Side-chain substitutions in a minibinder against killer cell lectin-like receptor subfamily F member 1

The binder covers a surface of strands and loops on killer cell lectin-like receptor subfamily F member 1 from Rhinatrema bivittatum. This patch is chemically mixed, offering a methionine, tyrosines, histidines and aspartates, along with a loop that carries glutamine and arginine.

Target sequence: MNWLQHKGKCYYFSNNTKRSWSGSREDCAERDSQLLVIQDQEEKDFINSQTQRGHHWIGLRIPSPASSWTWVDGSPLNRKLFSMSSSTAGDQCMAVYMHSFDPDSCSNVYNWICQKEAGNM

Starting binder, a helical protein of 70 residues: QELADLSIEEFAEKEGGYTEQSLKFLIEDYALYKNGKDEDDPDVRHMKRLKKKNPLLFYYIQYMYYKQQQ

A model of the two together, with the target as the first chain:
């Protein structure tokens, strides 16, 4: 119902409840999925088209100013895909809204996006 | 600028990636931004960031807000 299939991946967009980043990560895990990891520009554009209704957590976090933005799958941020300002705050997580990817406190409650590979269905 | 002559539908076509509905939501966000004292509201924070990141869109939204007030 809330799952969309797009180019070999399935995406779940929450709609009725909002959670912290860690709560969102737990929900994705309960759905045999993970918070969204964006791998290329086409995927980024697709997600932008789907998130103009509310702020959505994605699977990107920086635990401290001395560390790096890292996806939930452990991969590093592609700087050609995401132009990032450095964080001066503590634990921050990434949300998307209206073509804008911005860090926020991980305790904020937002909608979120889960993903899984369509072949794992 | 001359973008102010565009209807919301025309602007959405020209700028790509924004729908009429999302532009209407941004106008509502501008109202919160202009009138709100709640700097912790995520829609207000986004509007502040938009002014820096995409000033042409920001000023188009501002113009449309005031046009609707007439």
């Amino acid at each position: 119902m809330n799952w969309l299939q797009h180019k070999g991946k399935c995406y779940y967009f929450s709609n009725n409840t909002k959670r912290s980043w860690s709560g969102s990560r737990e929900d994705c895990a309960e759905r045999d999925s993970q918070l969204l990891v964006i791998q290329d520009q086409e995927e980024k554009d697709f997600i932008n088209s789907q998130t103009q209704r509310g702020h959505h957590w994605i699977g990107l976090r920086i635990p401290s100013p001395a560390s790096s933005w890292t996806w939930v799958d452990g991969s590093p941020l592609n700087r050609k895909l995401f132009s990032m300002s450095s964080s001066t705050a503590g634990d921050q997580c990434m949300a998307v809204y209206m073509h804008s990817f911005d860090p926020d406190s991980c305790s904020n409650v937002y909608n979120w996006i889960c993903q899984k590979e369509a072949g794992n269905m | 600028q001359e973008l102010a002559d565009l209807s919301i539908e025309e602007f959405a076509e020209k700028e790509g990636g924004y729908t009429e509905q999302s532009l209407k939501f941004l106008i509502e966000d501008y109202a919160l931004y202009k009138n709100g004292k709640d700097e912790d509201d995520p829609d207000v924070r986004h509007m502040k960031r938009l002014k820096k990141k995409n000033p042409l869109l920001f000023y188009y939204i501002q113009y449309m807000y005031y046009k609707q007030q007439q």

All structures and binding effects described here are computed predictions, not measurements. Each trial modifies the reference, the best design so far, and is judged against it.

Trial 1. Should phenylalanine 25 to tryptophan, arginine 49 to glutamate and lysine 53 to isoleucine be introduced together, recognition of the target is predicted to deteriorate. In the starting binder, Phe25 in helix 2 rests against target Arg53 and Met98, while Arg49 and Lys53 in helix 3 form salt bridges with target Asp104 and Asp102, respectively. The variant cannot be placed reliably on the target. Removing two positive charges and adding a negative one beside the aspartates is a plausible cause, but no single substitution can be blamed. The starting design remains the reference.

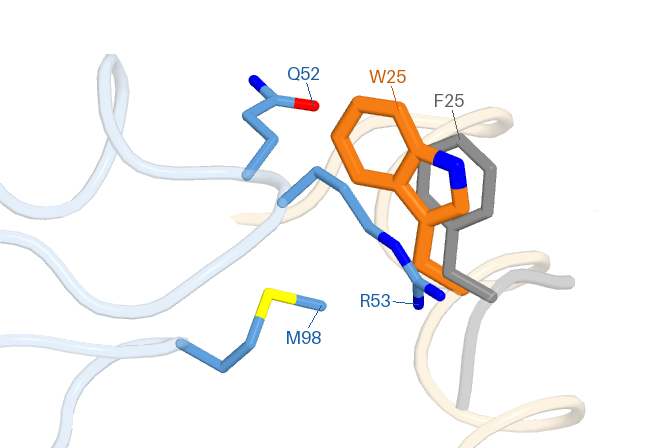
Binder phenylalanine 25 (gray) to tryptophan (orange), with target Gln52, Arg53 and Met98 in blue. Throughout, dashed lines are the polar contacts of just the one model drawn; some don't hold up in repeat predictions, and the text doesn't count them.

Trial 2. The predicted effect of serine 22 to glutamate is that binding gets much stronger. Ser22, in helix 2, lies against target Gln52 and Met98 and hydrogen bonds to the glutamine. Glu22 still touches both but also reaches target His99, which becomes its hydrogen-bond partner. The longer side chain probably brings a good acceptor within range of the histidine ring. Elsewhere, binder His46 replaces Lys53 in bonding to target Ser100, and the backbone of binder Gly17 loses its bond to target Gln52. This variant becomes the reference.

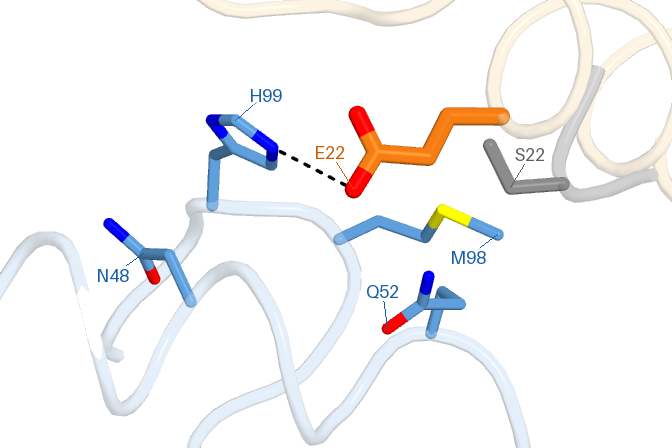
Binder serine 22 to glutamate, with target Asn48, Gln52, Met98 and His99.

Trial 3. If the binder undergoes the substitution leucine 26 to glutamine, its complex is expected to form about as readily. Both side chains extend from helix 2 to meet target Met98, although the variant lacks the bond from binder His46 to target Ser100. A polar residue of roughly leucine's size can apparently supply the packing. Leu26 is retained.

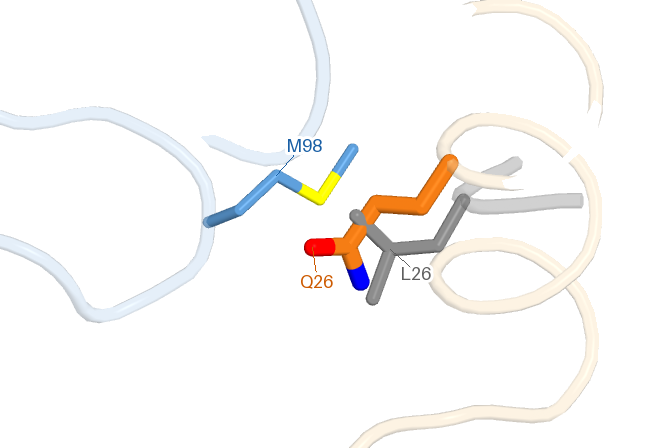
Binder leucine 26 to glutamine, beside target Met98.

Trial 4. Should leucine 26 be changed to alanine, predicted recognition deteriorates sharply. Modelling gives no dependable arrangement of the complex. Alanine's methyl group is presumably too short to make the contact with target Met98 that leucine and glutamine both provide. The reference is unchanged.

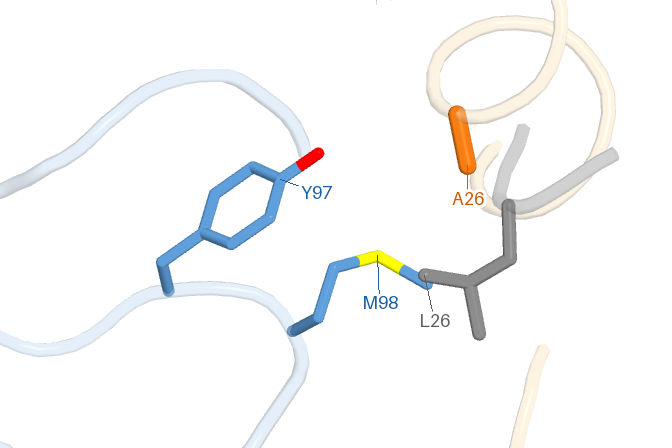
Binder leucine 26 to alanine, with target Tyr97 and Met98.

Trial 5. The computed effect of aspartate 43 to lysine is stronger binding. Asp43, in helix 3, hydrogen bonds to target His55. Lys43 instead bonds to the backbone of target Arg53 and lies against target Tyr97. Lysine may suit this site because its hydrocarbon stem can pack against a ring while its amino group donates a hydrogen bond. The gain comes despite the loss of a bond from binder Tyr18 to the backbone of target Met98. Lys43 joins Glu22 in the reference.

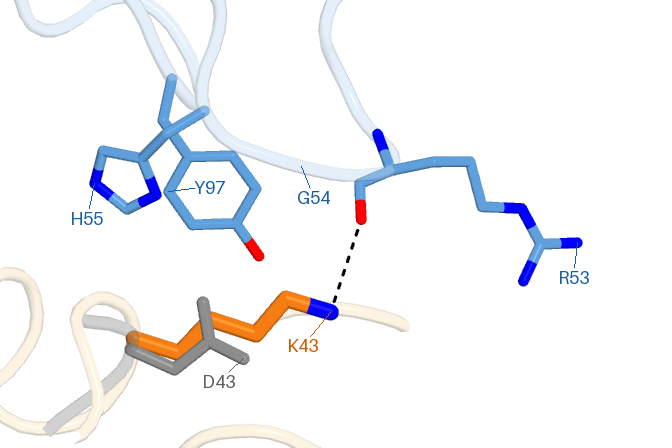
Binder aspartate 43 to lysine, with target Arg53, Gly54, His55 and Tyr97.

Trial 6. If lysine 43 is changed to glycine, the complex is predicted to form far less readily. No trustworthy bound structure emerges. Glycine has no side chain to reach target Arg53 or Tyr97, and its flexibility may also loosen helix 3. Lys43 stays.

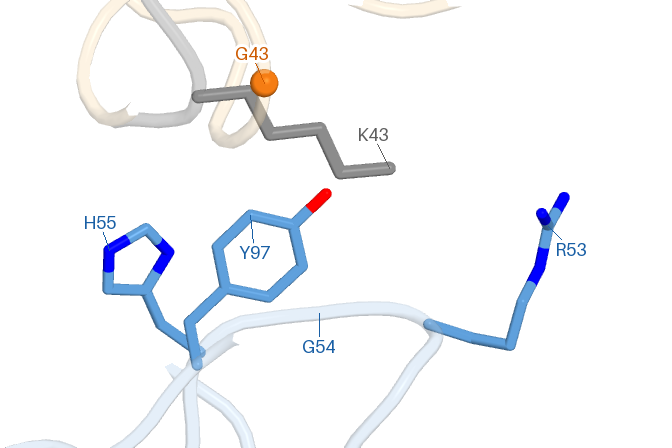
Binder lysine 43 to glycine, with target Arg53, Gly54, His55 and Tyr97.

Trial 7. Should glutamate 15 be changed to isoleucine, recognition is expected to continue essentially unaltered. Neither residue makes a lasting contact with the target from this loop position, which probably explains why exchanging a charge for a hydrophobic group matters so little. The reference keeps Glu15.

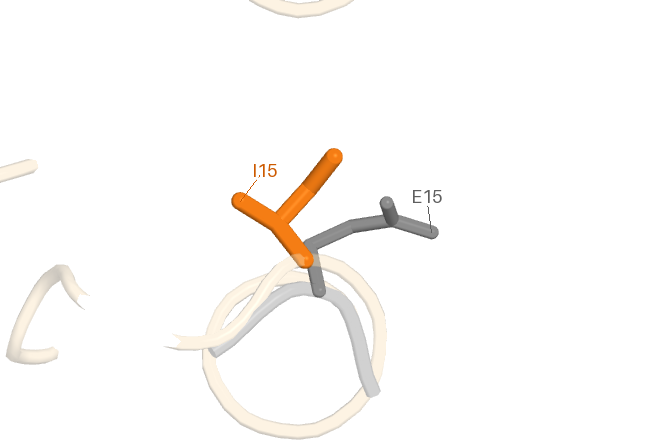
Binder glutamate 15 to isoleucine, with no target residue close enough to draw.

Trial 8. The modelled effect of lysine 53 to arginine is that binding gets neither clearly stronger nor weaker. Either side chain forms the salt bridge from helix 3 to target Asp102, suggesting that their shared positive charge is what counts. Two hydrogen bonds disappear without evident net cost: one from the backbone of binder Gly17 to target His99, the other from binder Arg49 to the backbone of target Pro103. The reference is unchanged.

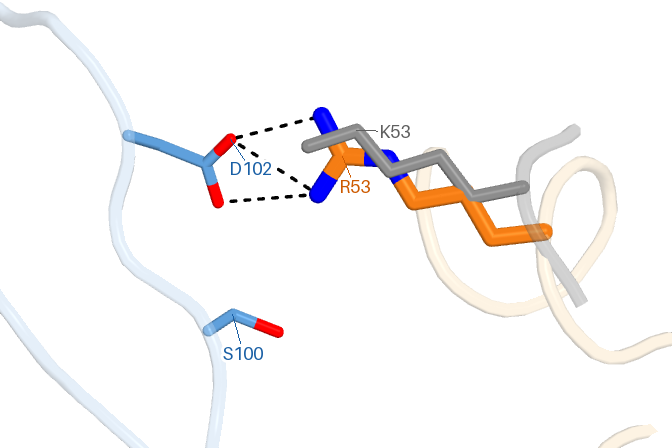
Binder lysine 53 to arginine, with target Ser100 and Asp102.

Trial 9. If the binder undergoes the substitution leucine 26 to phenylalanine, its complex is predicted to form much less readily. Leucine fits against target Met98, whereas the variant's position on the target is uncertain. The rigid ring may be too bulky. Together with the alanine and glutamine results, this suggests that size matters more here than hydrophobicity. Leu26 stays.

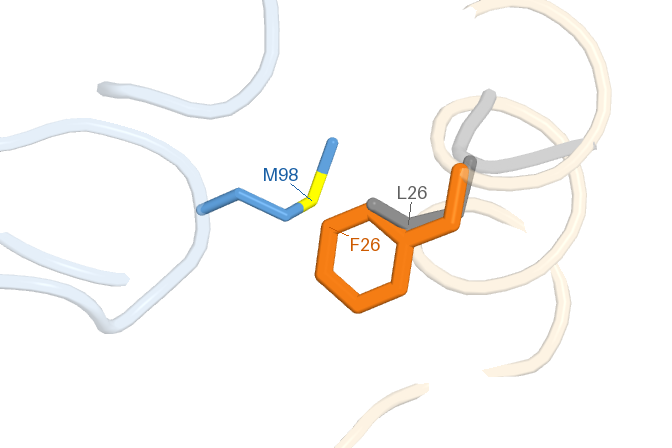
Binder leucine 26 to phenylalanine, superimposed on the reference's bound position, beside target Met98.

Trial 10. Should glycine 17 be changed to proline, computed recognition remains about the same. In this binder loop, glycine's backbone hydrogen bonds to target His99. Proline, which lacks a backbone amide hydrogen, rests against that histidine instead, and binder Glu22 stops packing against it. The exchange appears roughly even, and the reference stands.

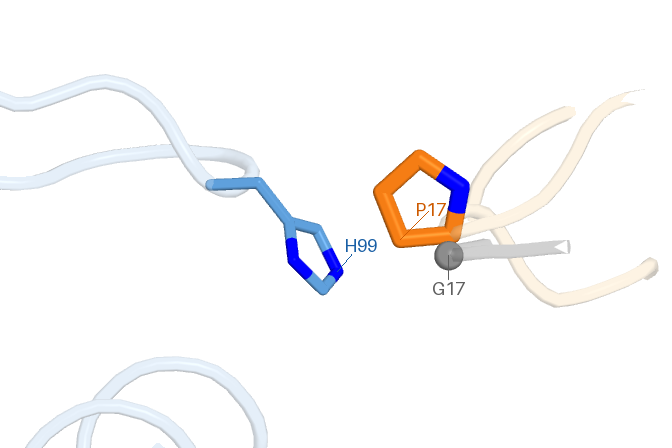
Binder glycine 17 to proline, beside target His99.

Trial 11. The expected effect of glutamate 2 to leucine is little change in binding. The position lies in a loop at the binder's amino terminus, where neither side chain steadily engages the target. Glu2 is retained.

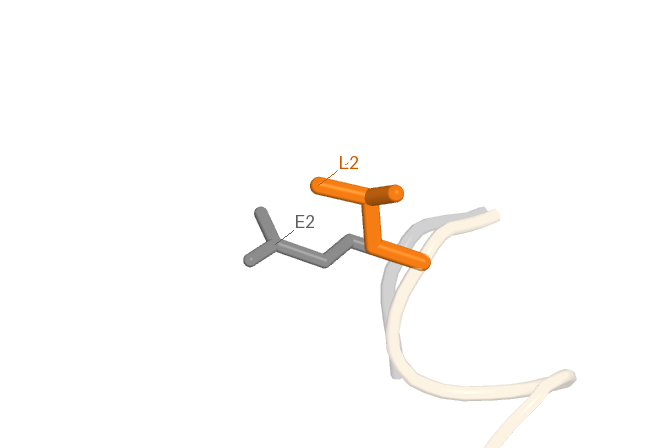
Binder glutamate 2 to leucine, with no target residue near enough to show.

Trial 12. If lysine 34 is changed to histidine, the complex is predicted to form about as readily. Although helix 2 supplies several interface residues, this position has no persistent target partner before or after the substitution. Lys34 is retained.

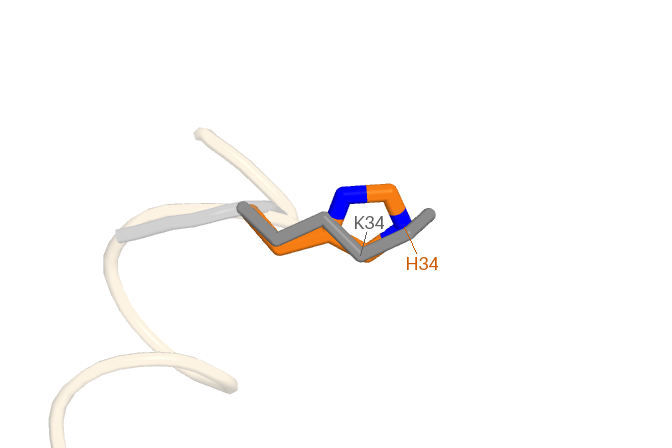
Binder lysine 34 to histidine, with no target residue within drawing range.

Trial 13. Should glutamate 22 be changed to arginine, recognition is predicted to deteriorate greatly. Glu22 sits among target Gln52, Met98 and His99, but the variant has no reliable placement. Arginine is larger than either glutamate or serine and, unlike them, offers no good side-chain hydrogen-bond acceptor. Its bulk, its positive charge or both may be unsuitable here. Glu22 stays.

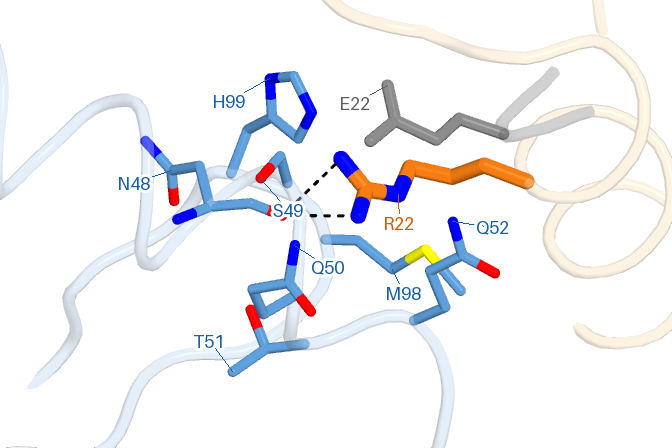
Binder glutamate 22 to arginine, with target residues including Asn48, Gln52, Met98 and His99.

Trial 14. The computed effect of proline 42 to leucine is much weaker binding. Pro42, in helix 3, nestles against target His55 and Tyr110. With leucine the complex cannot be modelled with confidence. Proline's compact ring may fit these aromatic neighbours better than a projecting, branched side chain, or it may help set the local backbone shape. Pro42 stays.

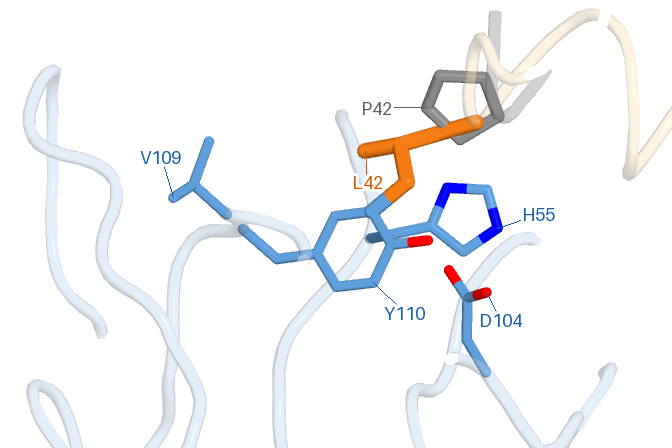
Binder proline 42 to leucine, with target His55, Asp104, Val109 and Tyr110.

Trial 15. If the binder undergoes glycine 17 to proline, lysine 53 to arginine and isoleucine 61 to leucine together, its complex is expected to form more readily. Pro17 again trades a backbone hydrogen bond for packing against target His99, while binder Glu22 loses its own packing there. Binder Arg53 preserves the salt bridge to target Asp102. Position 61, in helix 4, has no stable target contact with either residue. The first two substitutions are each about neutral alone and the third is not tested alone, so none can take the credit, and the contacts do not explain the gain. All three enter the reference.

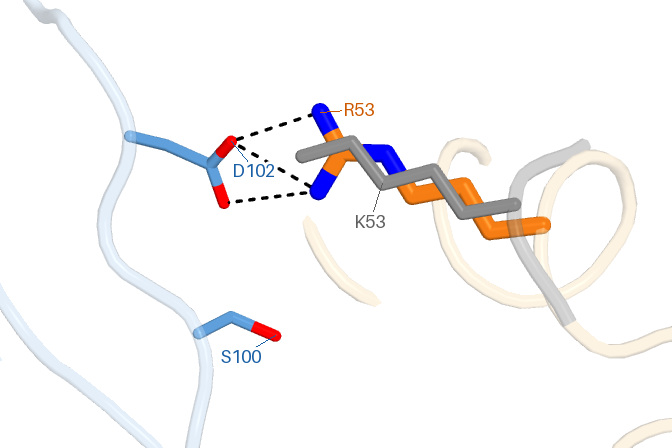
Binder lysine 53 to arginine, with target Ser100 and Asp102.

Trial 16. Should lysine 43 be changed to glycine in this new reference, predicted recognition deteriorates severely. Here the lost contacts can be identified: Gly43 replaces neither the bond to the backbone of target Arg53 nor the packing against target Tyr97. Binder His46 also loses its bond to target Ser100. As in trial 6, the position seems to need a side chain that reaches the target. Lys43 stays.

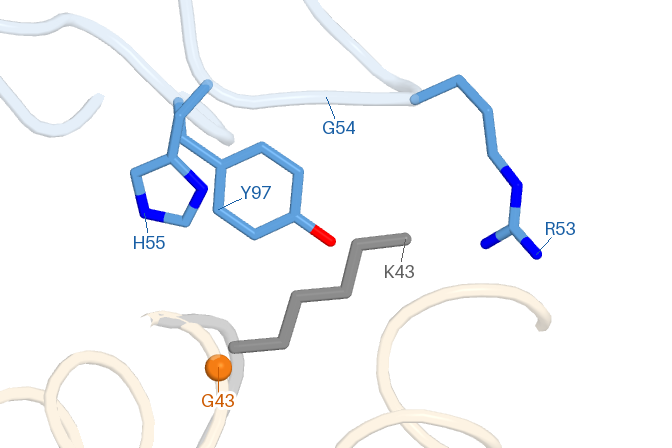
Binder lysine 43 to glycine, with target Arg53, Gly54, His55 and Tyr97.

The best design overall is that of trial 15, carrying Pro17, Glu22, Lys43, Arg53 and Leu61. It is predicted to bind far better than the starting design, and its interface is modelled with confidence.

Final sequence: QELADLSIEEFAEKEGPYTEQELKFLIEDYALYKNGKDEDDPKVRHMKRLKKRNPLLFYYLQYMYYKQQQ

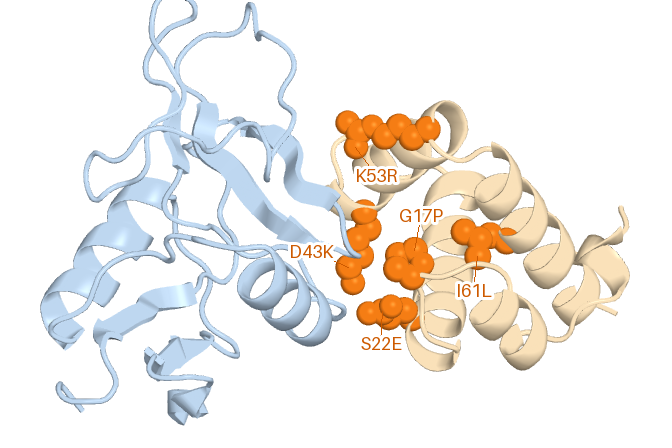
The final complex, with the target pale blue, the binder pale orange and side chains that differ from the start as orange spheres.

The predictions favor a binder that surrounds target Met98 with Glu22, Phe25, Leu26 and His46. The clearest individual gains come from glutamate at position 22, bonding to target His99, and lysine at position 43, reaching target Tyr97 and the backbone of target Arg53. Position 26 suits a medium-sized side chain, and position 42 a compact proline. Binder Pro17 and Tyr18 cover target His99, and binder Asp29 bonds to target Tyr97, though positions 18, 29 and 46 are not varied. Positive side chains at binder positions 45, 49 and 53 complement target Asp102 and Asp104, with lysine or arginine serving at 53.

The predictions disfavor arginine at 22, alanine or phenylalanine at 26, leucine at 42 and glycine at 43. Less certainly, since the evidence is a combined trial, they also argue against removing the positive charges that face the target's aspartates.